The target is acylphosphatase from Lichenihabitantaceae.

Target sequence: MREAATIKFSGTLDPARFCEFLDHRARRLDLDTRLDGVGSEAVTVTVEGEPDLIDAFEMACSLGPANCLVREVERCAPALSRDAT

Starting minibinder: NAEFIVEFFREEFLKMLEKYADDPGLMLKGLKKVKKYIKKFKRKYAELEEVQEEAEELLEAVKEEERAAKRR

Computed backbone of the complex, before any changes:
């Protein structure tokens, strides 16, 4: 079963390092990702794949690389599946 | 595969131990997060005994590291 989730990771982030970490873990978990927003206070990503692998991805990103402190993780509504052409 | 996910959690746990070895505060925060996701995972796969056993062993390892970090 293939699902999509939009996840916002909030905290004190090094955006370049967090995105590198995110990409590495998504590849290990065979997930497709699209960055919806990137900044030092939050990164928002839309991830698509097996729901249980999406949960594992969320866990890894909530820990993040050494330069990042993730204080909050939240799932958002997947807006793109409605508006995609 | 549920077994792959437990192994993935274990690998992330071990990497975190290395990253925060000298910072008990960050270590405790990370360990709390790992426990949360392991417990959520165990609830999802309550019927898979082998996965439960492996996840419980990992959870116990996390709790042991949590106790060690609190002593610092």
């Amino acid at each position: 079963m293939r699902e999509a989730a939009t996840i916002k990771f909030s905290g004190t982030l090094d955006p370049a390092r967090f995105c590198e970490f995110l990409d590495h873990r998504a590849r290990r978990l065979d997930l497709d990702t699209r960055l919806d927003g990137v900044g030092s206070e939050a990164v928002t990503v839309t991830v698509e794949g097996e729901p249980d692998l999406i949960d594992a991805f969320e866990m890894a990103c909530s820990l993040g690389p050494a330069n990042c402190l993730v204080r909050e993780v939240e799932r958002c509504a997947p807006a793109l599946s409605r508006d995609a052409t | 595969n549920a077994e792959f996910i437990v192994e993935f959690f274990r690998e992330e746990f071990l990497k975190m131990l290395e990253k925060y070895a000298d910072d008990p505060g960050l270590m405790l925060k990370g360990l709390k997060k790992v426990k949360k996701y392991i417990k959520k995972f165990k609830r999802k796969y309550a019927e898979l005994e082998e996965v439960q056993e492996e996840a419980e062993e990992l959870l116990e390892a996390v709790k042991e590291e949590e106790r060690a970090a609190k002593r610092r």

Every structure and binding effect described here comes from computation, and none has been measured.

What do F9L and K19R in the binder's first helix, with K40D in its second, do to the starting design?

Prediction: Binding is essentially unchanged, so the starting design remains the current lead. L9 keeps phenylalanine's contact with target M59 but loses A56, and D40 gives up a salt bridge to target D55. R19 retains the hydrogen bond to the target's G64 backbone and adds packing against F21 and P65, though it nears the positive R25. Gains and losses may cancel.

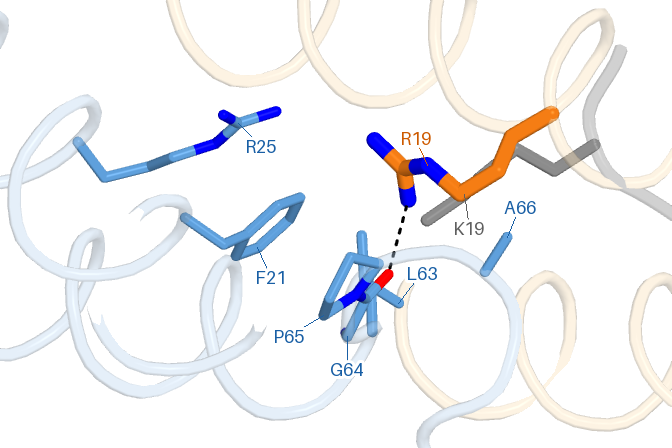
K19R is shown near target F21, R25 and G64, with the old side chain gray, the new one orange and target residues blue. The close-ups each come from a single predicted structure, whose polar contacts are dashed; the text goes by what most predictions agree on, which may be fewer bonds.

How does the binder fare with E11Y and E12L in its first helix?

Prediction: Predicted affinity falls sharply. E11 forms a salt bridge with target R28, and E12 with both R25 and R28. Y11 only grazes R25, while L12 lies against target M59, A60 and L63. That greasy contact apparently cannot make up for leaving the arginines without their acidic partners.

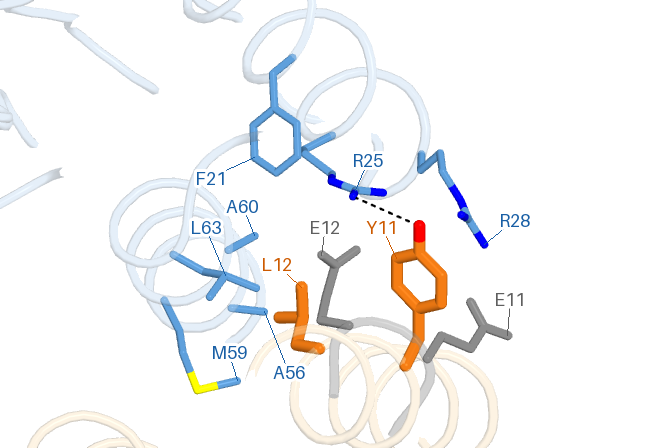
E12L and E11Y are shown with target R25, R28, M59, A60 and L63.

What follows from the loop substitutions D23S and Y45H, together with K33R in the second helix?

Prediction: This design is predicted to bind better and becomes the current lead. Like lysine, R33 hydrogen-bonds to the target backbone at S62 and V70, but it also reaches R71. Arginine's broad, donor-rich tip suits backbone carbonyls, which could explain the gain, although the substitutions are not tested separately. H45 keeps tyrosine's hydrogen bond to target D52, binder F41 now rests against D52, and position 23 makes no lasting contact.

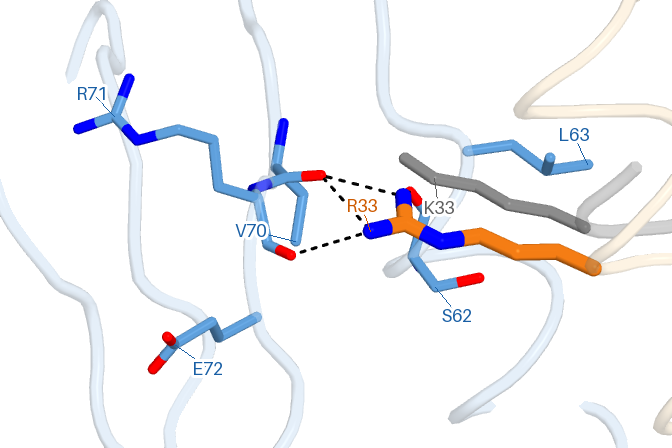
K33R is shown with target S62, V70 and R71.

Suppose the current lead takes M16F in the first helix and K44R in the second. What happens?

Prediction: The pair is predicted to impair binding. F16 touches target L63 as methionine does, and R44 preserves the salt bridges to target D52 and D55. Binder Y20 even gains a hydrogen bond to the target's C68 backbone, so the contacts do not explain the decline.

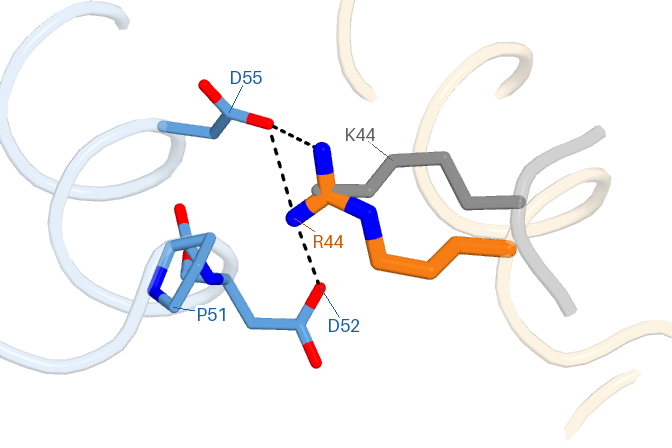
K44R is shown with target P51, D52 and D55.

What is the effect of K29M in the second helix and A61E in the third?

Prediction: The design comes out far behind in the prediction. Binder K29 only brushes target V70 and R71, whereas M29 settles against L69, a reasonable hydrophobic match. Position 61 has no steady contact in either form. Elsewhere, binder K44 loses its salt bridge to target D55, but the contacts give no clear reason for so large a drop.

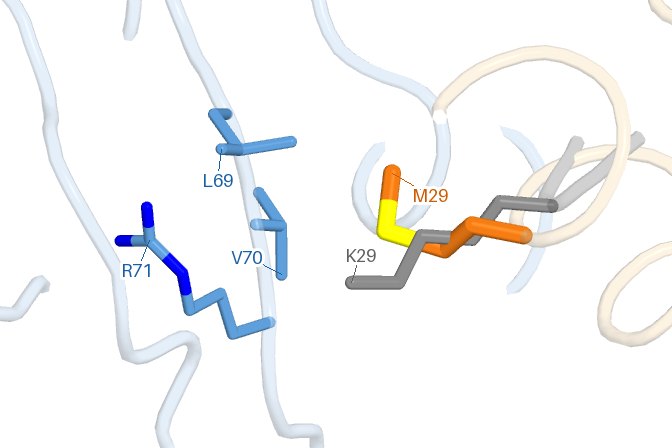
K29M is shown with target L69, V70 and R71.

Where do E11V in the first helix and V34A in the second leave the binder?

Prediction: They make it a much poorer predicted binder. V11 cannot reproduce glutamate's salt bridge to target R28. The short A34 loses valine's packing against target L63 and scarcely reaches M59. A charge pair and a hydrophobic contact disappear together, and either loss could matter.

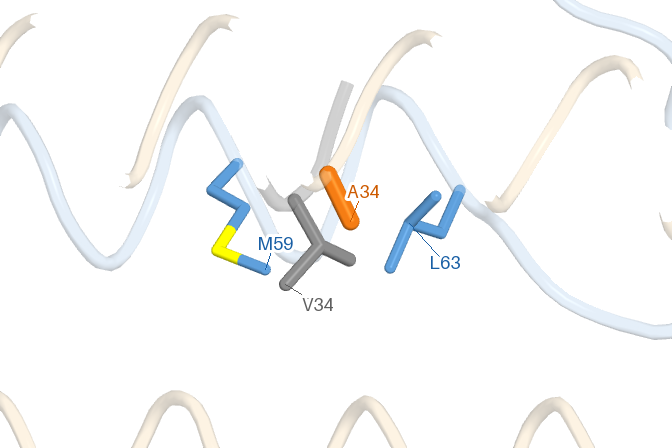
V34A is shown with target M59 and L63.

How about E11Q and K15N in the first helix, with G30S in the second?

Prediction: Predicted affinity falls. Q11 still hydrogen-bonds to target R28, but without glutamate's charge. N15 removes a positive charge lying near target R25 and R28, which ought to ease repulsion, and S30, like glycine, hardly meets target L63. One reading is that a neutral hydrogen bond is an inadequate replacement for the salt bridge.

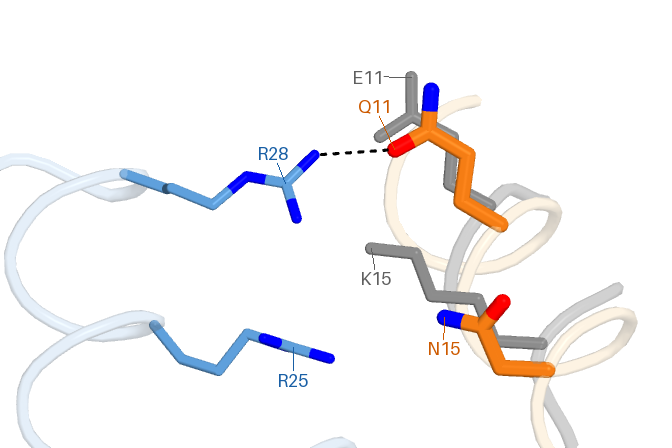
K15N and E11Q are shown with target R25 and R28.

What do R33E and K44H, both in the second helix, bring?

Prediction: The design is predicted to bind far worse. Glutamate cannot donate the hydrogen bonds that R33 makes to the target backbone at S62, V70 and R71. H44, shorter than lysine and mostly uncharged, loses the salt bridges to target D52 and D55. Both sites seem to favor long, positive side chains, though their shares of the loss are unknown.

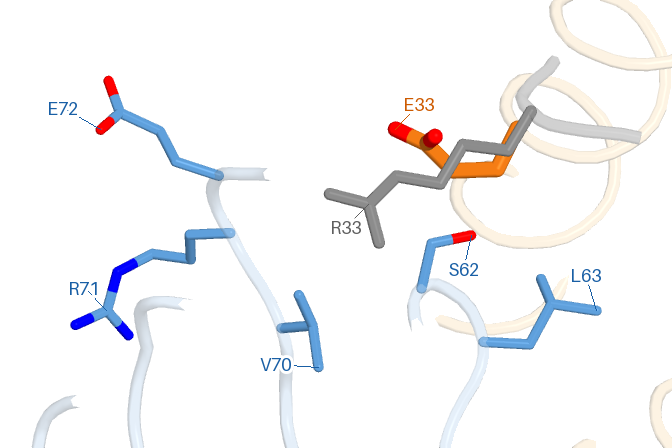
R33E is shown with target S62, V70 and R71.

What if E12V in the first helix joins K29L in the second and the loop reversion H45Y?

Prediction: The combination comes out behind in the prediction. V12 packs against target M59, A60 and L63 but forfeits glutamate's salt bridge to R25. L29 of the binder remains at the fringe of target V70, and Y45 hydrogen-bonds to target D52 just as histidine does. As with leucine at position 12, the missing charge is a plausible cause.

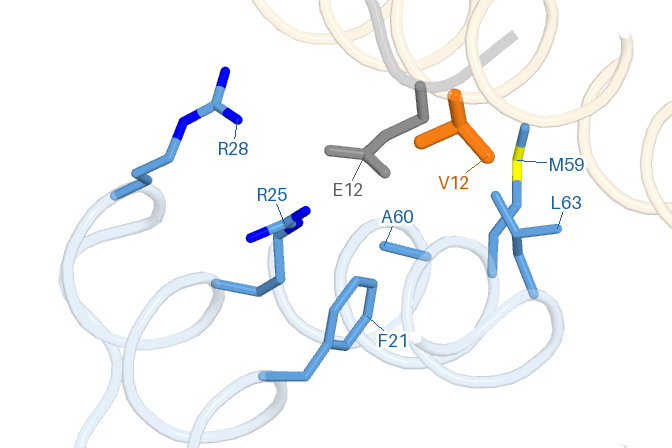
E12V is shown with target R25, M59, A60 and L63.

How does the second helix respond to K29H, Y37K and F41W?

Prediction: These substitutions are predicted to impair binding severely. Binder Y37 lies across target E58 and M59 and hydrogen-bonds to E58. K37 keeps only the M59 contact, forming no salt bridge despite the nearby acid. W41 stays against target D52, and H29 barely reaches target V70. Losing the broad ring at 37 may be the main cost.

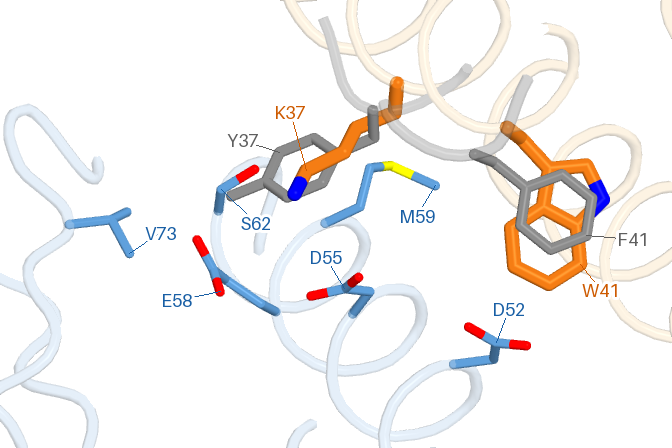
Y37K and F41W are shown with target D52, D55, E58 and M59.

What comes of I5T in the first helix, with Y37R and F41L in the second?

Prediction: Predicted affinity drops steeply, and the binder cannot be placed on the target with confidence. In the current lead, I5 packs against target D52 and L53, Y37 against E58 and M59, and F41 against D52. Changing all of them plausibly removes too much packing, but the new contacts cannot be read reliably.

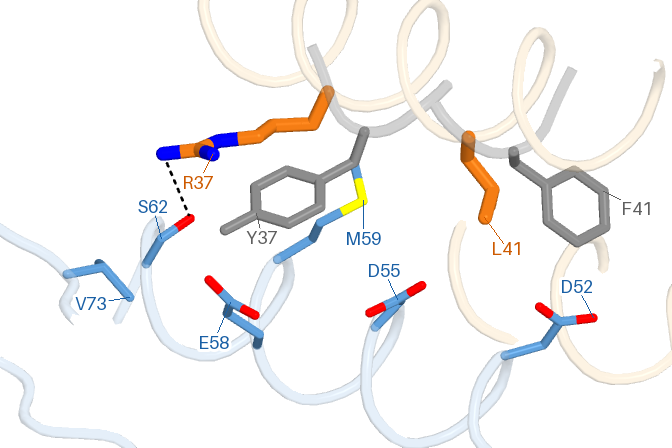
Y37R and F41L are shown with target D52, E58 and M59.

What happens with F4Y in the first helix and K29I in the second?

Prediction: Predicted binding stays about level, and the current lead is kept. Binder F4 packs against target L29 and L53, while Y4 instead hydrogen-bonds to target R28, including its backbone. I29 makes no steady contact. Polar bonds at position 4 may roughly repay the lost hydrophobic packing.

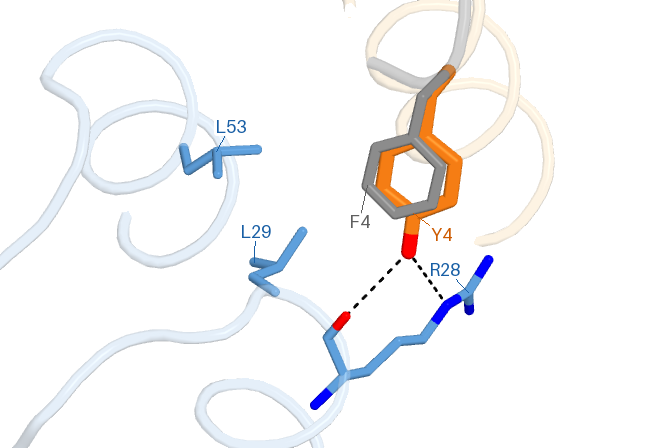
F4Y is shown with target R28, L29 and L53.

How does K29M fare when paired with R72M at the binder's C-terminus?

Prediction: The pair is predicted to improve binding, and this design becomes the current lead. M29 again exchanges lysine's glancing contacts for packing against target L69, while position 72 has no steady contact before or after. The hydrophobic contact may help, but K29M also appears in the much poorer design with A61E. The accompanying substitution evidently matters, in a way the contacts leave unexplained.

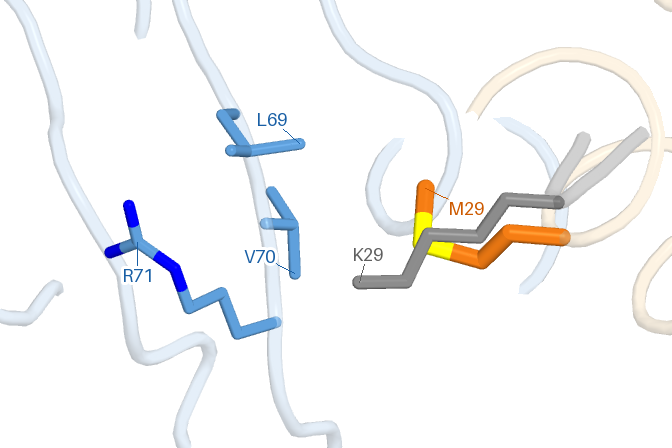
K29M is shown beside target L69, V70 and R71.

What do F4D and F9L in the first helix do to this lead?

Prediction: The result is a far poorer predicted binder. D4 abandons the packing against target L29 and L53 and, unlike tyrosine, offers nothing in exchange. L9 loses target A56 and only skims M59, while binder Y37 loses its hold on target E58. Removing both rings probably leaves this hydrophobic surface poorly covered.

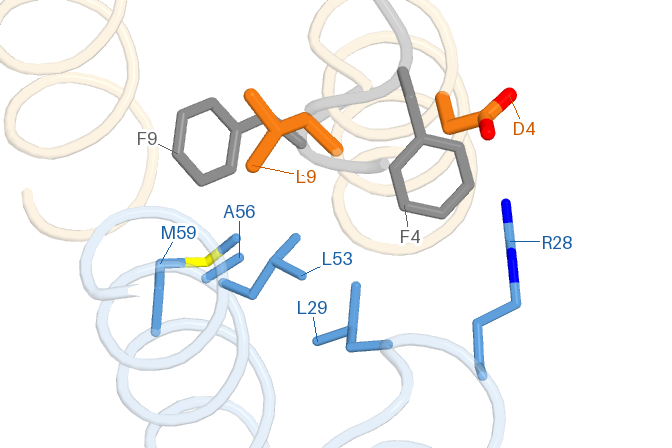
F4D and F9L are shown with target L29, L53, A56 and M59.

What is the effect of the loop substitution A21K with Y37F in the second helix?

Prediction: Predicted affinity hardly moves, so neither is carried forward. F37 lacks the hydroxyl that bonds to target E58, yet its ring still covers E58 and M59 and also meets D55. Position 21 makes no lasting contact. This suggests that the ring at 37 matters more than its hydrogen bond.

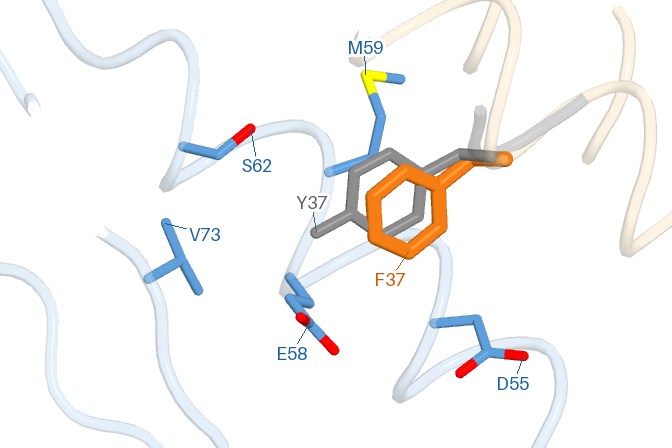
Y37F is shown with target D55, E58 and M59.

And if F9Y in the first helix accompanies A21K and Y37F?

Prediction: The design is about even with the current lead, which stays in place. Y9 packs against target A56 and M59 as phenylalanine does, and K21 and F37 behave as before. Since F9Y is the only difference from the previous design, the extra hydroxyl appears tolerated but brings no evident benefit.

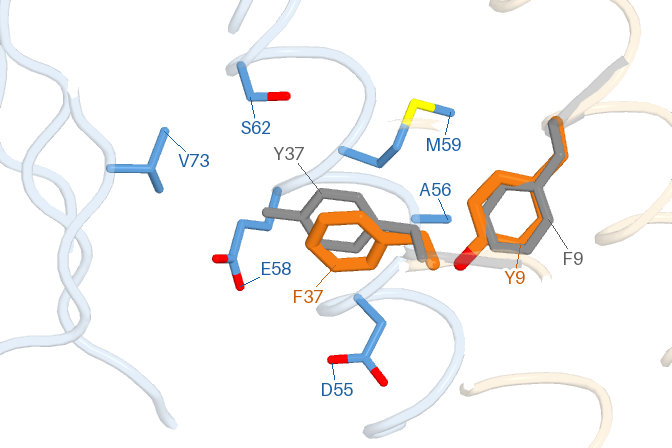
Y37F and F9Y are shown with target A56, E58 and M59.

What follows from F9L in the first helix with L26I in the second?

Prediction: The binder is predicted to bind much worse. L9 touches target M59 but not A56, I26 keeps leucine's contact with target L69, and binder K40 loses its packing against target D55. The smaller side chain at 9 may contribute, as may isoleucine's lower helix propensity. F9L also occurs in the first design with no net loss, so it cannot simply take the blame.

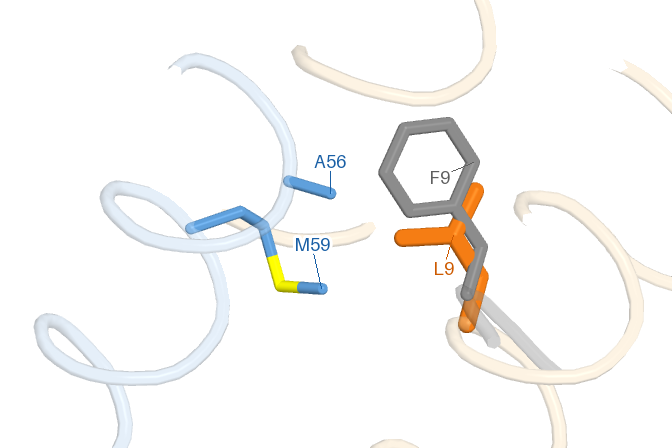
F9L is shown with target A56 and M59.

How do E11S and K19R in the first helix, with Y37N in the second, compare with the current lead?

Prediction: They come out far behind in the prediction. S11 loses the salt bridge to target R28. Binder K19 hydrogen-bonds to the target backbone at L63, G64, P65 and C68, whereas R19 keeps only the G64 bond. N37 hydrogen-bonds to target M59 and S62 but leaves E58, and binder F8 slips off target R25 and R28. The new polar bonds seem insufficient to offset these scattered losses.

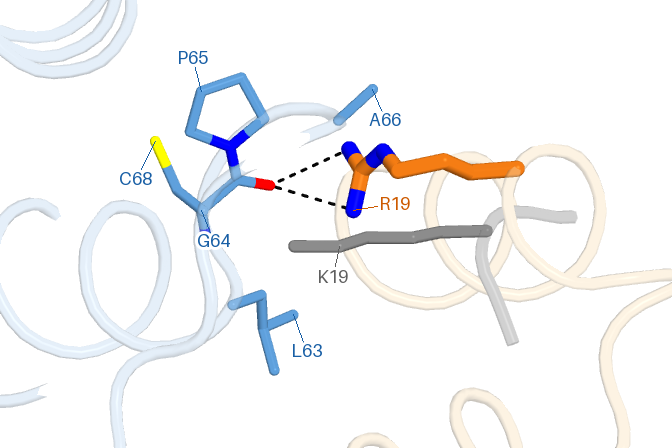
K19R is shown with target L63, G64, P65 and C68.

What do I5M and E12R in the first helix, with Y37L in the second, produce?

Prediction: Predicted affinity falls a long way. R12 turns the salt bridge with target R25 into a meeting of like charges. M5 trades target L53 for A56, and L37 keeps target M59 but loses E58. Binder F8 also loses contact with target R25, R28 and L29, so repulsion may be displacing the first helix.

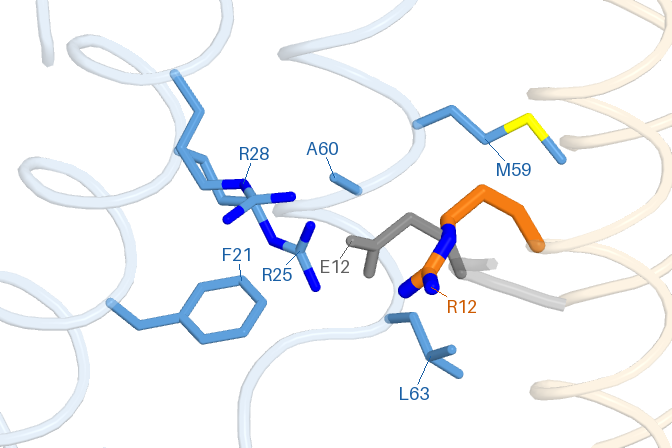
E12R is shown with target R25, R28, M59 and A60.

The best design overall carries D23S, K29M, K33R, Y45H and R72M. It is predicted to bind far better than the starting design, with a confidently modelled interface.

Final sequence: NAEFIVEFFREEFLKMLEKYADSPGLMLMGLKRVKKYIKKFKRKHAELEEVQEEAEELLEAVKEEERAAKRM

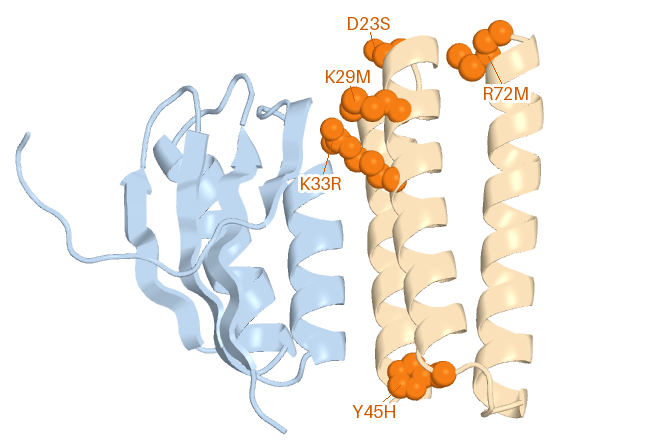
The whole final complex is shown with the target pale blue, the binder pale orange and side chains that differ from the start as orange spheres.

The predictions favor a hydrophobic center bordered by matched charges, though the substitutions come in groups and individual preferences are inferred. Binder F4, I5, F8 and F9 cover the target surface around L29, L53, A56 and M59, while binder M16 and V34 meet target L63, and binder L26 and M29 meet target L69. Aromatic rings suit positions 4, 9 and 37, where phenylalanine and tyrosine both appear acceptable.

Around this center, the predictions favor glutamates at binder positions 11 and 12 facing target R28 and R25, a positive side chain at 44 facing target D52 and D55, and a hydrogen-bonding residue at 45 for D52. Lysine at 19 and arginine at 33 supply donors to the target backbone between S62 and R71. The changes to avoid, judging by the poorer predicted binders, are removing or reversing the charges at 11, 12, 33 and 44, replacing the ring at 37 with a nonaromatic side chain, and stripping hydrophobic packing from 4, 5 or 34.